# Interface edits in a nanobody against UspA

The modelled nanobody covered one face of a helix, together with the neighbouring loops, on the bacterial universal stress protein UspA. All structures and effects described here were computed, not measured, with each effect resting on a model's assessment of the predicted interface.

Target sequence: MLPRFQHILVPVDLTPKNRVALDIAFELATDNKARVSLLHVTQTINTADETLAFYDRLQQRVRDDLESLSQRFSDAGLAVEVKVPLGQPLKEIVSFAATHQVDLIVMSSHPVDKEDLLQSWGTLSYKVSVACPCPILLMK

Starting nanobody: QLQLVESGGGLVQAGGSLRLSCTASGSTDLMGWFRQGPGKEREFVAVIFVKEGSTYYVDSVKGRFTISRDNAKNTLYLQMNSLKSEDTAVYYCAADEGFFYNYNYWGKGTRVTVSS

Residues are numbered sequentially along each chain, not by an antibody scheme. The target helix presented hydrophobic Phe54, Leu58 and Val62 among charged Glu50, Arg57, Arg61 and Asp65, while the loops supplied Asp13, Leu14, Thr15, Gln43 and Ile45. All edits were in the binder. Each mutant was made from and compared with the reference, the best design up to that point.

## Phe49Gln/Tyr101Glu

Phe49Gln/Tyr101Glu lowered predicted affinity relative to the starting design. Binder Phe49 had rested against target Phe54, Arg57, Leu58 and Arg61, while binder Tyr101 had touched target Leu14, Leu58, Arg61 and Val62 and hydrogen-bonded to Asp65. The mutant could not be placed reliably. Lost aromatic packing was a plausible cause, although the two edits could not be separated.

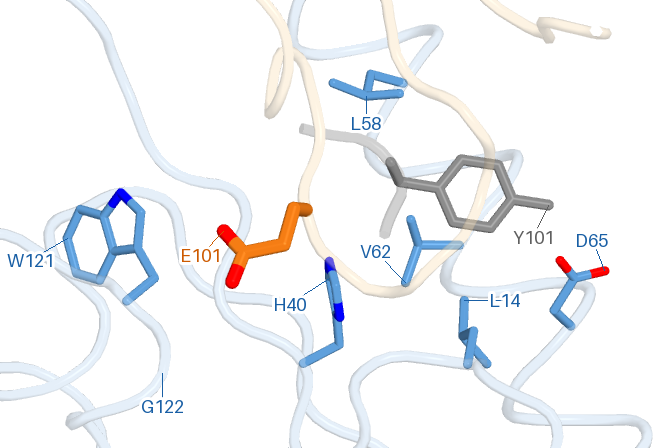
Tyr101Glu overlaid on the reference pose, with the old side chain gray, the new one orange, and target residues including Leu14, Leu58, Val62 and Asp65 blue. Only one of the repeated predictions is pictured each time, with dashes for its possible hydrogen bonds; the description keeps to bonds found in a majority of the models.

## Phe49Glu

Predicted affinity also fell with Phe49Glu alone. Glutamate might in principle pair with target Arg57 or Arg61, but no dependable binding mode emerged. A complementary charge apparently could not replace a ring covering target Phe54 and Leu58.

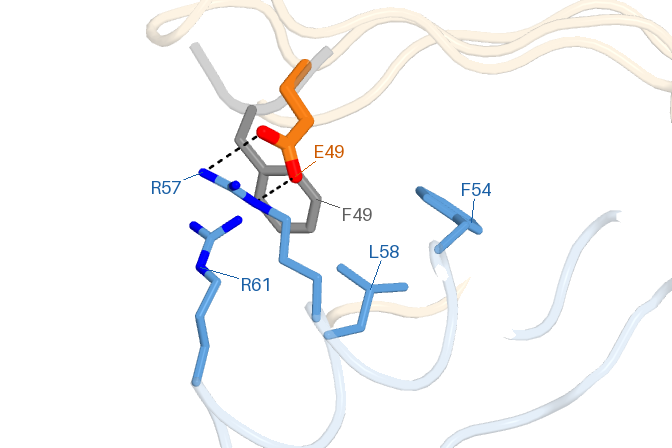
Phe49Glu with target Phe54, Arg57, Leu58 and Arg61.

## Lys51Asp/Phe99Lys

With Lys51Asp/Phe99Lys, predicted affinity rose, and this mutant became the reference. Binder Lys51 had lacked a stable partner, whereas Asp51 formed a salt bridge with target Arg61. Binder position 99 exchanged packing against target Thr15 and Pro16 for a salt bridge with Asp65. Binder Glu52 also reached target Arg61, though binder Asp59 came close to the like charge of target Glu50. Better charge matching along the helix probably contributed, but neither edit could be credited alone.

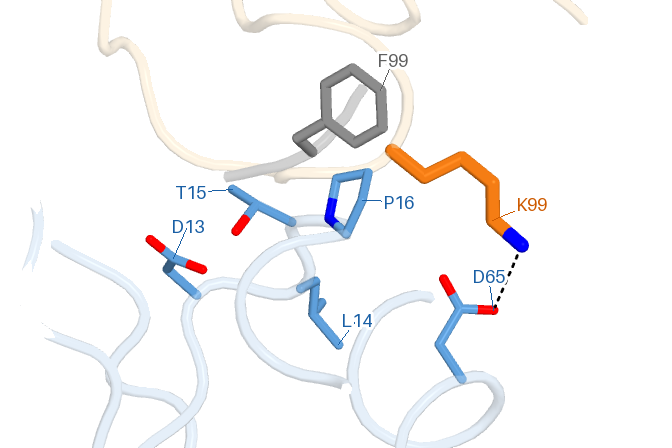
Phe99Lys with target Asp13, Leu14, Thr15, Pro16 and Asp65.

## Tyr101Gln/Asn102Leu

Tyr101Gln/Asn102Leu left predicted affinity about level and was not kept. Binder Gln101 gave up the tyrosine's helix contacts for a hydrogen bond to the backbone of target Asp13. Binder Asn102 had hydrogen-bonded to target His40 and the Gln43 backbone, whereas leucine only grazed the surface. The new hydrogen bond, along with new packing of binder Phe100 against target Arg61, may have offset the losses.

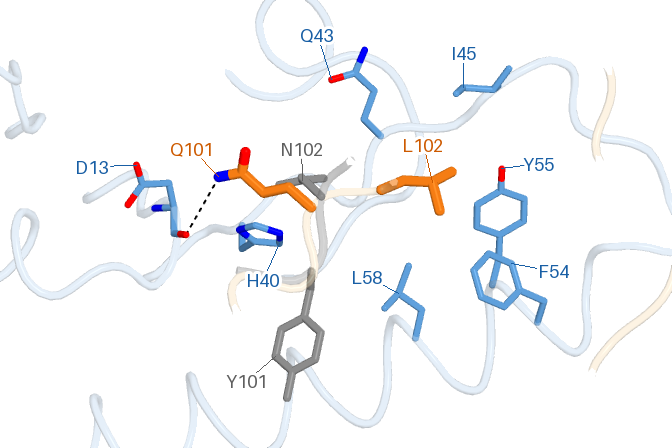
Tyr101Gln/Asn102Leu with target residues including Asp13, His40, Gln43 and Leu58.

## Asn102Thr/Tyr103Lys

A large fall in predicted affinity followed Asn102Thr/Tyr103Lys, and the complex became uncertain. In the reference, binder Asn102 made its two polar links to the target and binder Tyr103 lay against target Phe54. Placing a charge beside that phenyl ring may have been costly, although the threonine could also have contributed.

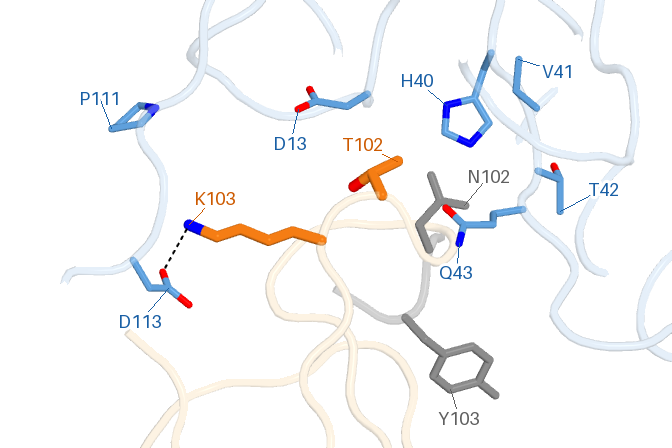
Asn102Thr/Tyr103Lys with target residues including Asp13, His40, Val41, Thr42 and Gln43.

## Val47Phe/Asp51Trp/Tyr101Glu

Predicted affinity fell sharply for Val47Phe/Asp51Trp/Tyr101Glu. The edits enlarged binder Val47, which already touched target Phe54, removed an acidic partner of target Arg61, and replaced a hydrogen-bond donor to target Asp65 with an acid. Crowding, lost pairing and repulsion were all possible, and no trustworthy structure was available to distinguish them.

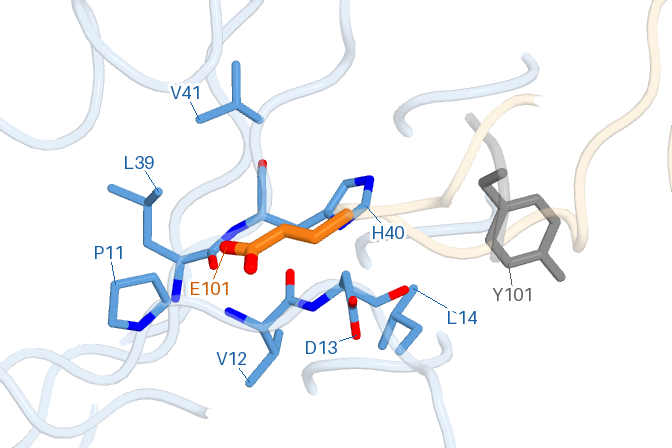
Tyr101Glu overlaid on the reference pose, with target residues including Asp13, Leu14 and His40.

## Tyr101Glu/Asn102Leu

Tyr101Glu/Asn102Leu produced a steep fall in predicted affinity, with no well-defined complex. It differed from the tolerated Tyr101Gln/Asn102Leu mutant only in having glutamate instead of glutamine, which implicated the negative charge at binder position 101. Repulsion was a reasonable explanation, since tyrosine there had contacted target Asp65 and glutamine had contacted target Asp13.

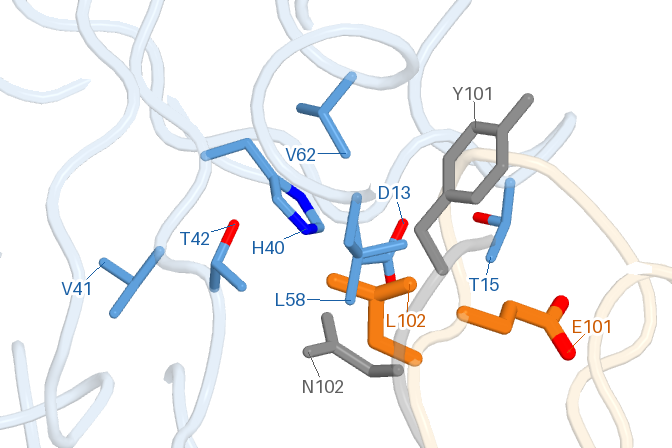
Tyr101Glu/Asn102Leu overlaid on the reference pose, with target residues including Asp13, His40, Leu58 and Val62.

## Phe100Gln/Asn102Gln/Tyr103Phe

Phe100Gln/Asn102Gln/Tyr103Phe raised predicted affinity, and all three edits passed into the reference. Binder Gln100 still touched target Thr15 but no longer Leu14. Binder Gln102 lost the hydrogen bond to target His40, kept the one to the Gln43 backbone and added packing against that residue. Binder Phe103 preserved the ring contact with target Phe54.

The longer amide at position 102 may have fitted the target loop better, but the contacts did not clearly explain the gain. It came despite the loss of the salt bridge between binder Lys99 and target Asp65.

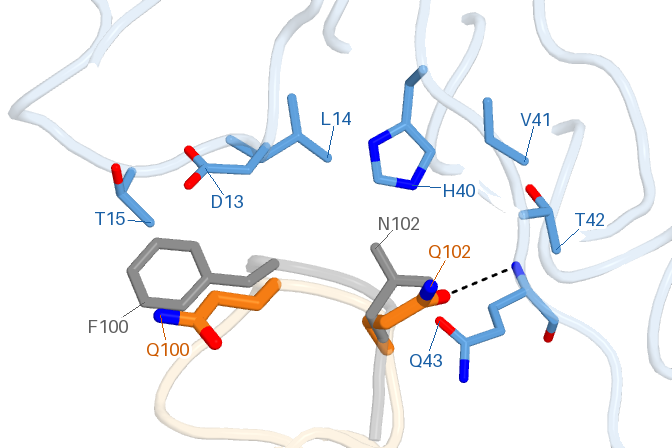
Phe100Gln and Asn102Gln with target residues including Leu14, Thr15, His40 and Gln43.

## Glu52Asp/Tyr101Met

Against the new reference, predicted affinity fell with Glu52Asp/Tyr101Met. Binder Asp52 retained the salt bridges to target Arg57 and Arg61. Binder Met101 still lay against target Leu58 and Arg61, but lacked the tyrosine's contact with Val62 and its hydrogen bond, which in this reference went to Arg61. Elsewhere, binder Gln102 lost its hydrogen bond to target Gln43, while binder Ser54 gained one to target Arg57. The losses clustered around the methionine, though a cost from the shorter acid could not be excluded.

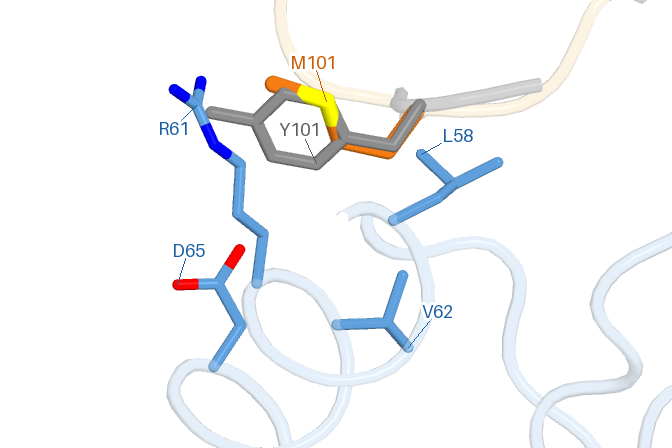
Tyr101Met with target Leu58, Arg61, Val62 and Asp65.

## Leu30Asp

The single edit Leu30Asp greatly lowered predicted affinity. Binder Leu30 had sat against target Phe54 and Leu58, and aspartate traded these contacts for a salt bridge with Arg61. Meanwhile, binder Glu52 lost its own bridge to that arginine and binder Gln102 left target Gln43, although binder Tyr101 gained contacts. The edit seemed to sacrifice hydrophobic packing merely to give target Arg61 a different partner.

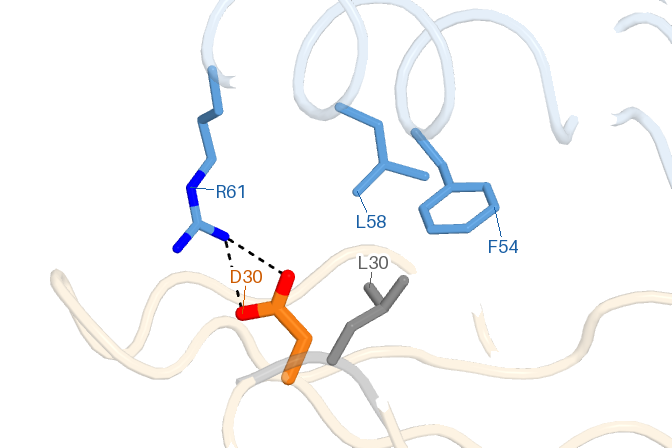
Leu30Asp with target Phe54, Leu58 and Arg61.

## Phe49Asp/Asp51Gln/Lys99Trp

For Phe49Asp/Asp51Gln/Lys99Trp, predicted affinity fell far below the reference, and the binder's placement was unresolved. Both the ring at binder position 49 and the charge pairing position 51 with target Arg61 were removed, whereas binder Lys99 had only brushed target Asp65. The result agreed with Phe49Glu in suggesting that an acid was a poor substitute for the ring, without isolating that edit.

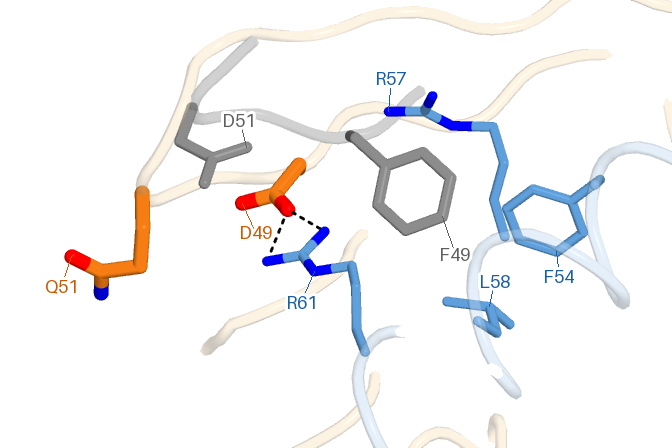
Phe49Asp and Asp51Gln with target Phe54, Arg57, Leu58 and Arg61.

## Asp51Trp

Predicted affinity was essentially unchanged by Asp51Trp, so the reference kept its aspartate. Tryptophan lay against target Arg61 in place of the salt bridge, and binder Phe49 and Glu52 lost their contacts with that arginine. Aromatic rings can interact favorably with arginine, which may have compensated, as may a new backbone hydrogen bond from binder Gln100 to target His40. This tolerance made tryptophan a less likely cause of the fall with Val47Phe/Asp51Trp/Tyr101Glu, although the reference had since changed.

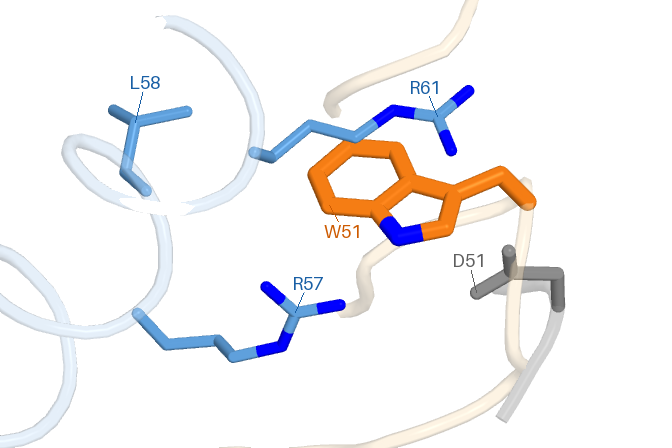
Asp51Trp with target Arg57, Leu58 and Arg61.

## Leu30Lys/Val47Ile/Tyr56His

Leu30Lys/Val47Ile/Tyr56His brought a large drop in predicted affinity and gave no reliable arrangement of the chains. All three original binder residues had touched target Phe54, with Leu30 also reaching target Leu58 and Tyr56 reaching target Ala53. Lysine would probably suit this hydrophobic, arginine-bordered patch poorly, but the other edits may have shared the cost.

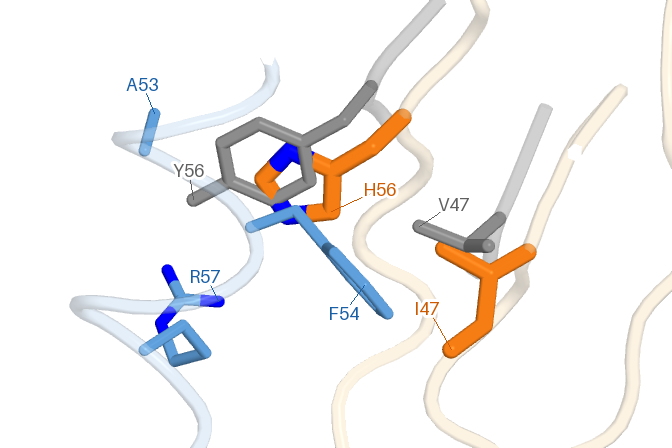
Val47Ile and Tyr56His with target Ala53, Phe54 and Arg57.

## Phe49Tyr/Glu52Pro/Tyr101Leu

With Phe49Tyr/Glu52Pro/Tyr101Leu, predicted affinity fell steeply, and the new contacts could not be established. Proline removed the binder acid that had bridged target Arg57 and Arg61, and may have distorted its loop. The other edits added a hydroxyl to one helix-facing ring and replaced another ring with an aliphatic chain. Any of the three could have mattered.

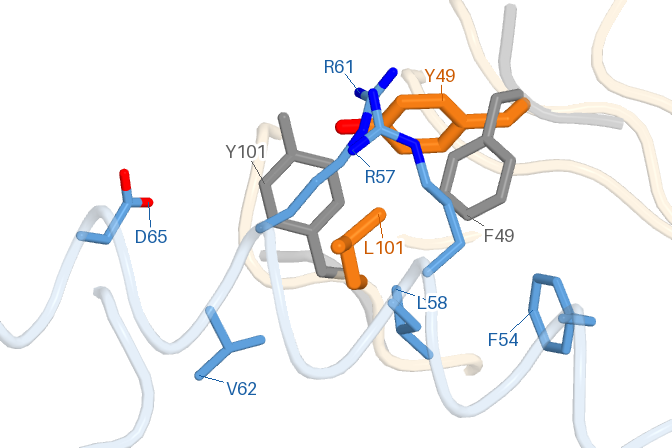
Phe49Tyr and Tyr101Leu overlaid on the reference pose, with target Phe54, Arg57, Leu58, Arg61, Val62 and Asp65.

## Leu30Ile

Predicted affinity rose with Leu30Ile, which was carried into the reference. Isoleucine kept the contact with target Leu58 and lost the one with Phe54, so the contacts alone did not account for the rise. Its branching near the backbone may have improved the local fit while preserving the hydrophobic character that aspartate and lysine lacked.

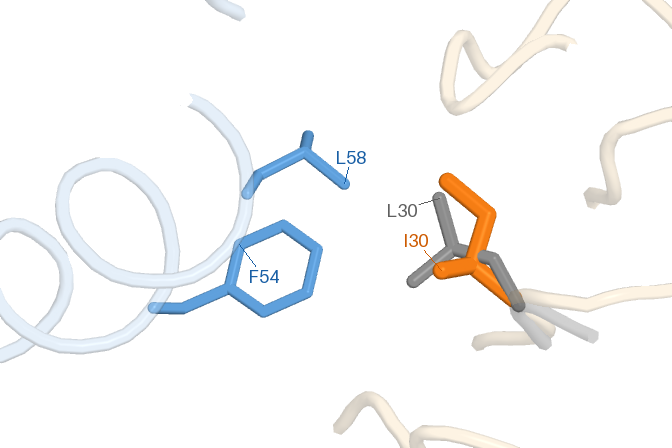
Leu30Ile with target Phe54 and Leu58.

## Phe49Lys

Phe49Lys caused a large fall in predicted affinity, leaving no credible model of the complex. The edit removed the binder ring from target Phe54 and Leu58 and introduced a positive charge at a position flanked by target Arg57 and Arg61. Repulsion probably compounded the lost packing.

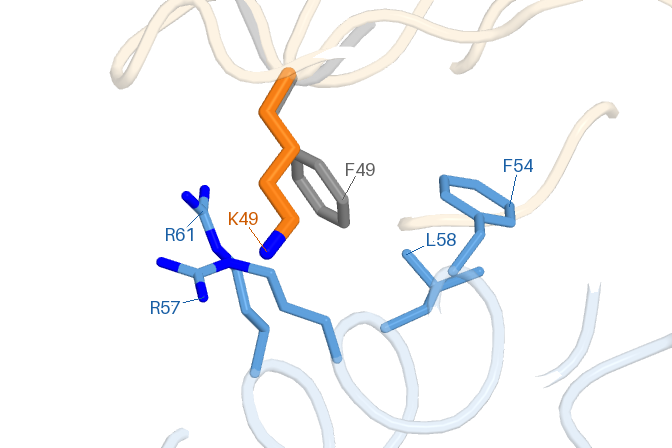
Phe49Lys overlaid on the reference pose, with target Phe54, Arg57, Leu58 and Arg61.

## Leu30Ile/Lys51Asp/Phe99Lys/Phe100Gln/Asn102Gln/Tyr103Phe

The best design of the series combined these six retained edits. Its predicted affinity was far above that of the starting nanobody, and its interface was modelled with moderate confidence.

Final nanobody: QLQLVESGGGLVQAGGSLRLSCTASGSTDIMGWFRQGPGKEREFVAVIFVDEGSTYYVDSVKGRFTISRDNAKNTLYLQMNSLKSEDTAVYYCAADEGKQYQFNYWGKGTRVTVSS

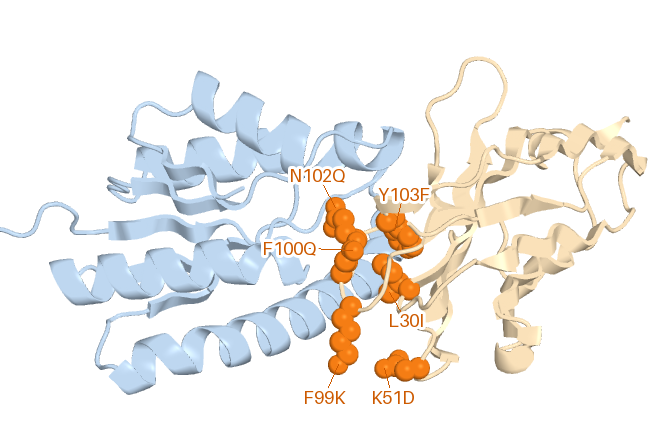
The final complex, with the target pale blue, the binder pale orange and side chains that differ from the start shown as orange spheres.

## What the predictions favored on UspA

The predictions favored hydrophobic cover over target Phe54 and Leu58, supplied by binder Ile30, Phe44, Val47, Phe49, Tyr56, Tyr101 and Phe103. Single edits gave the clearest support to phenylalanine at position 49 and an aliphatic residue, preferably isoleucine, at position 30. Binder Phe34 and Trp106 covered target Ile45 but were never varied.

Around this core, the favored design met target Arg57 and Arg61 with acids at binder positions 51 and 52, although tryptophan served about equally well at 51. Glutamines at binder positions 100 and 102 met target Thr15 and Gln43, with support only from combined edits.

The predictions disfavored charge at binder positions 30 and 49, even where a salt bridge was within reach, and glutamate at 101, where glutamine was tolerated alongside Asn102Leu. Lysine at 103 and proline at 52 were suspect but not tested alone. Overall, the modelled surface favored complementary charges at its edge, provided they did not replace the nonpolar contacts at its centre.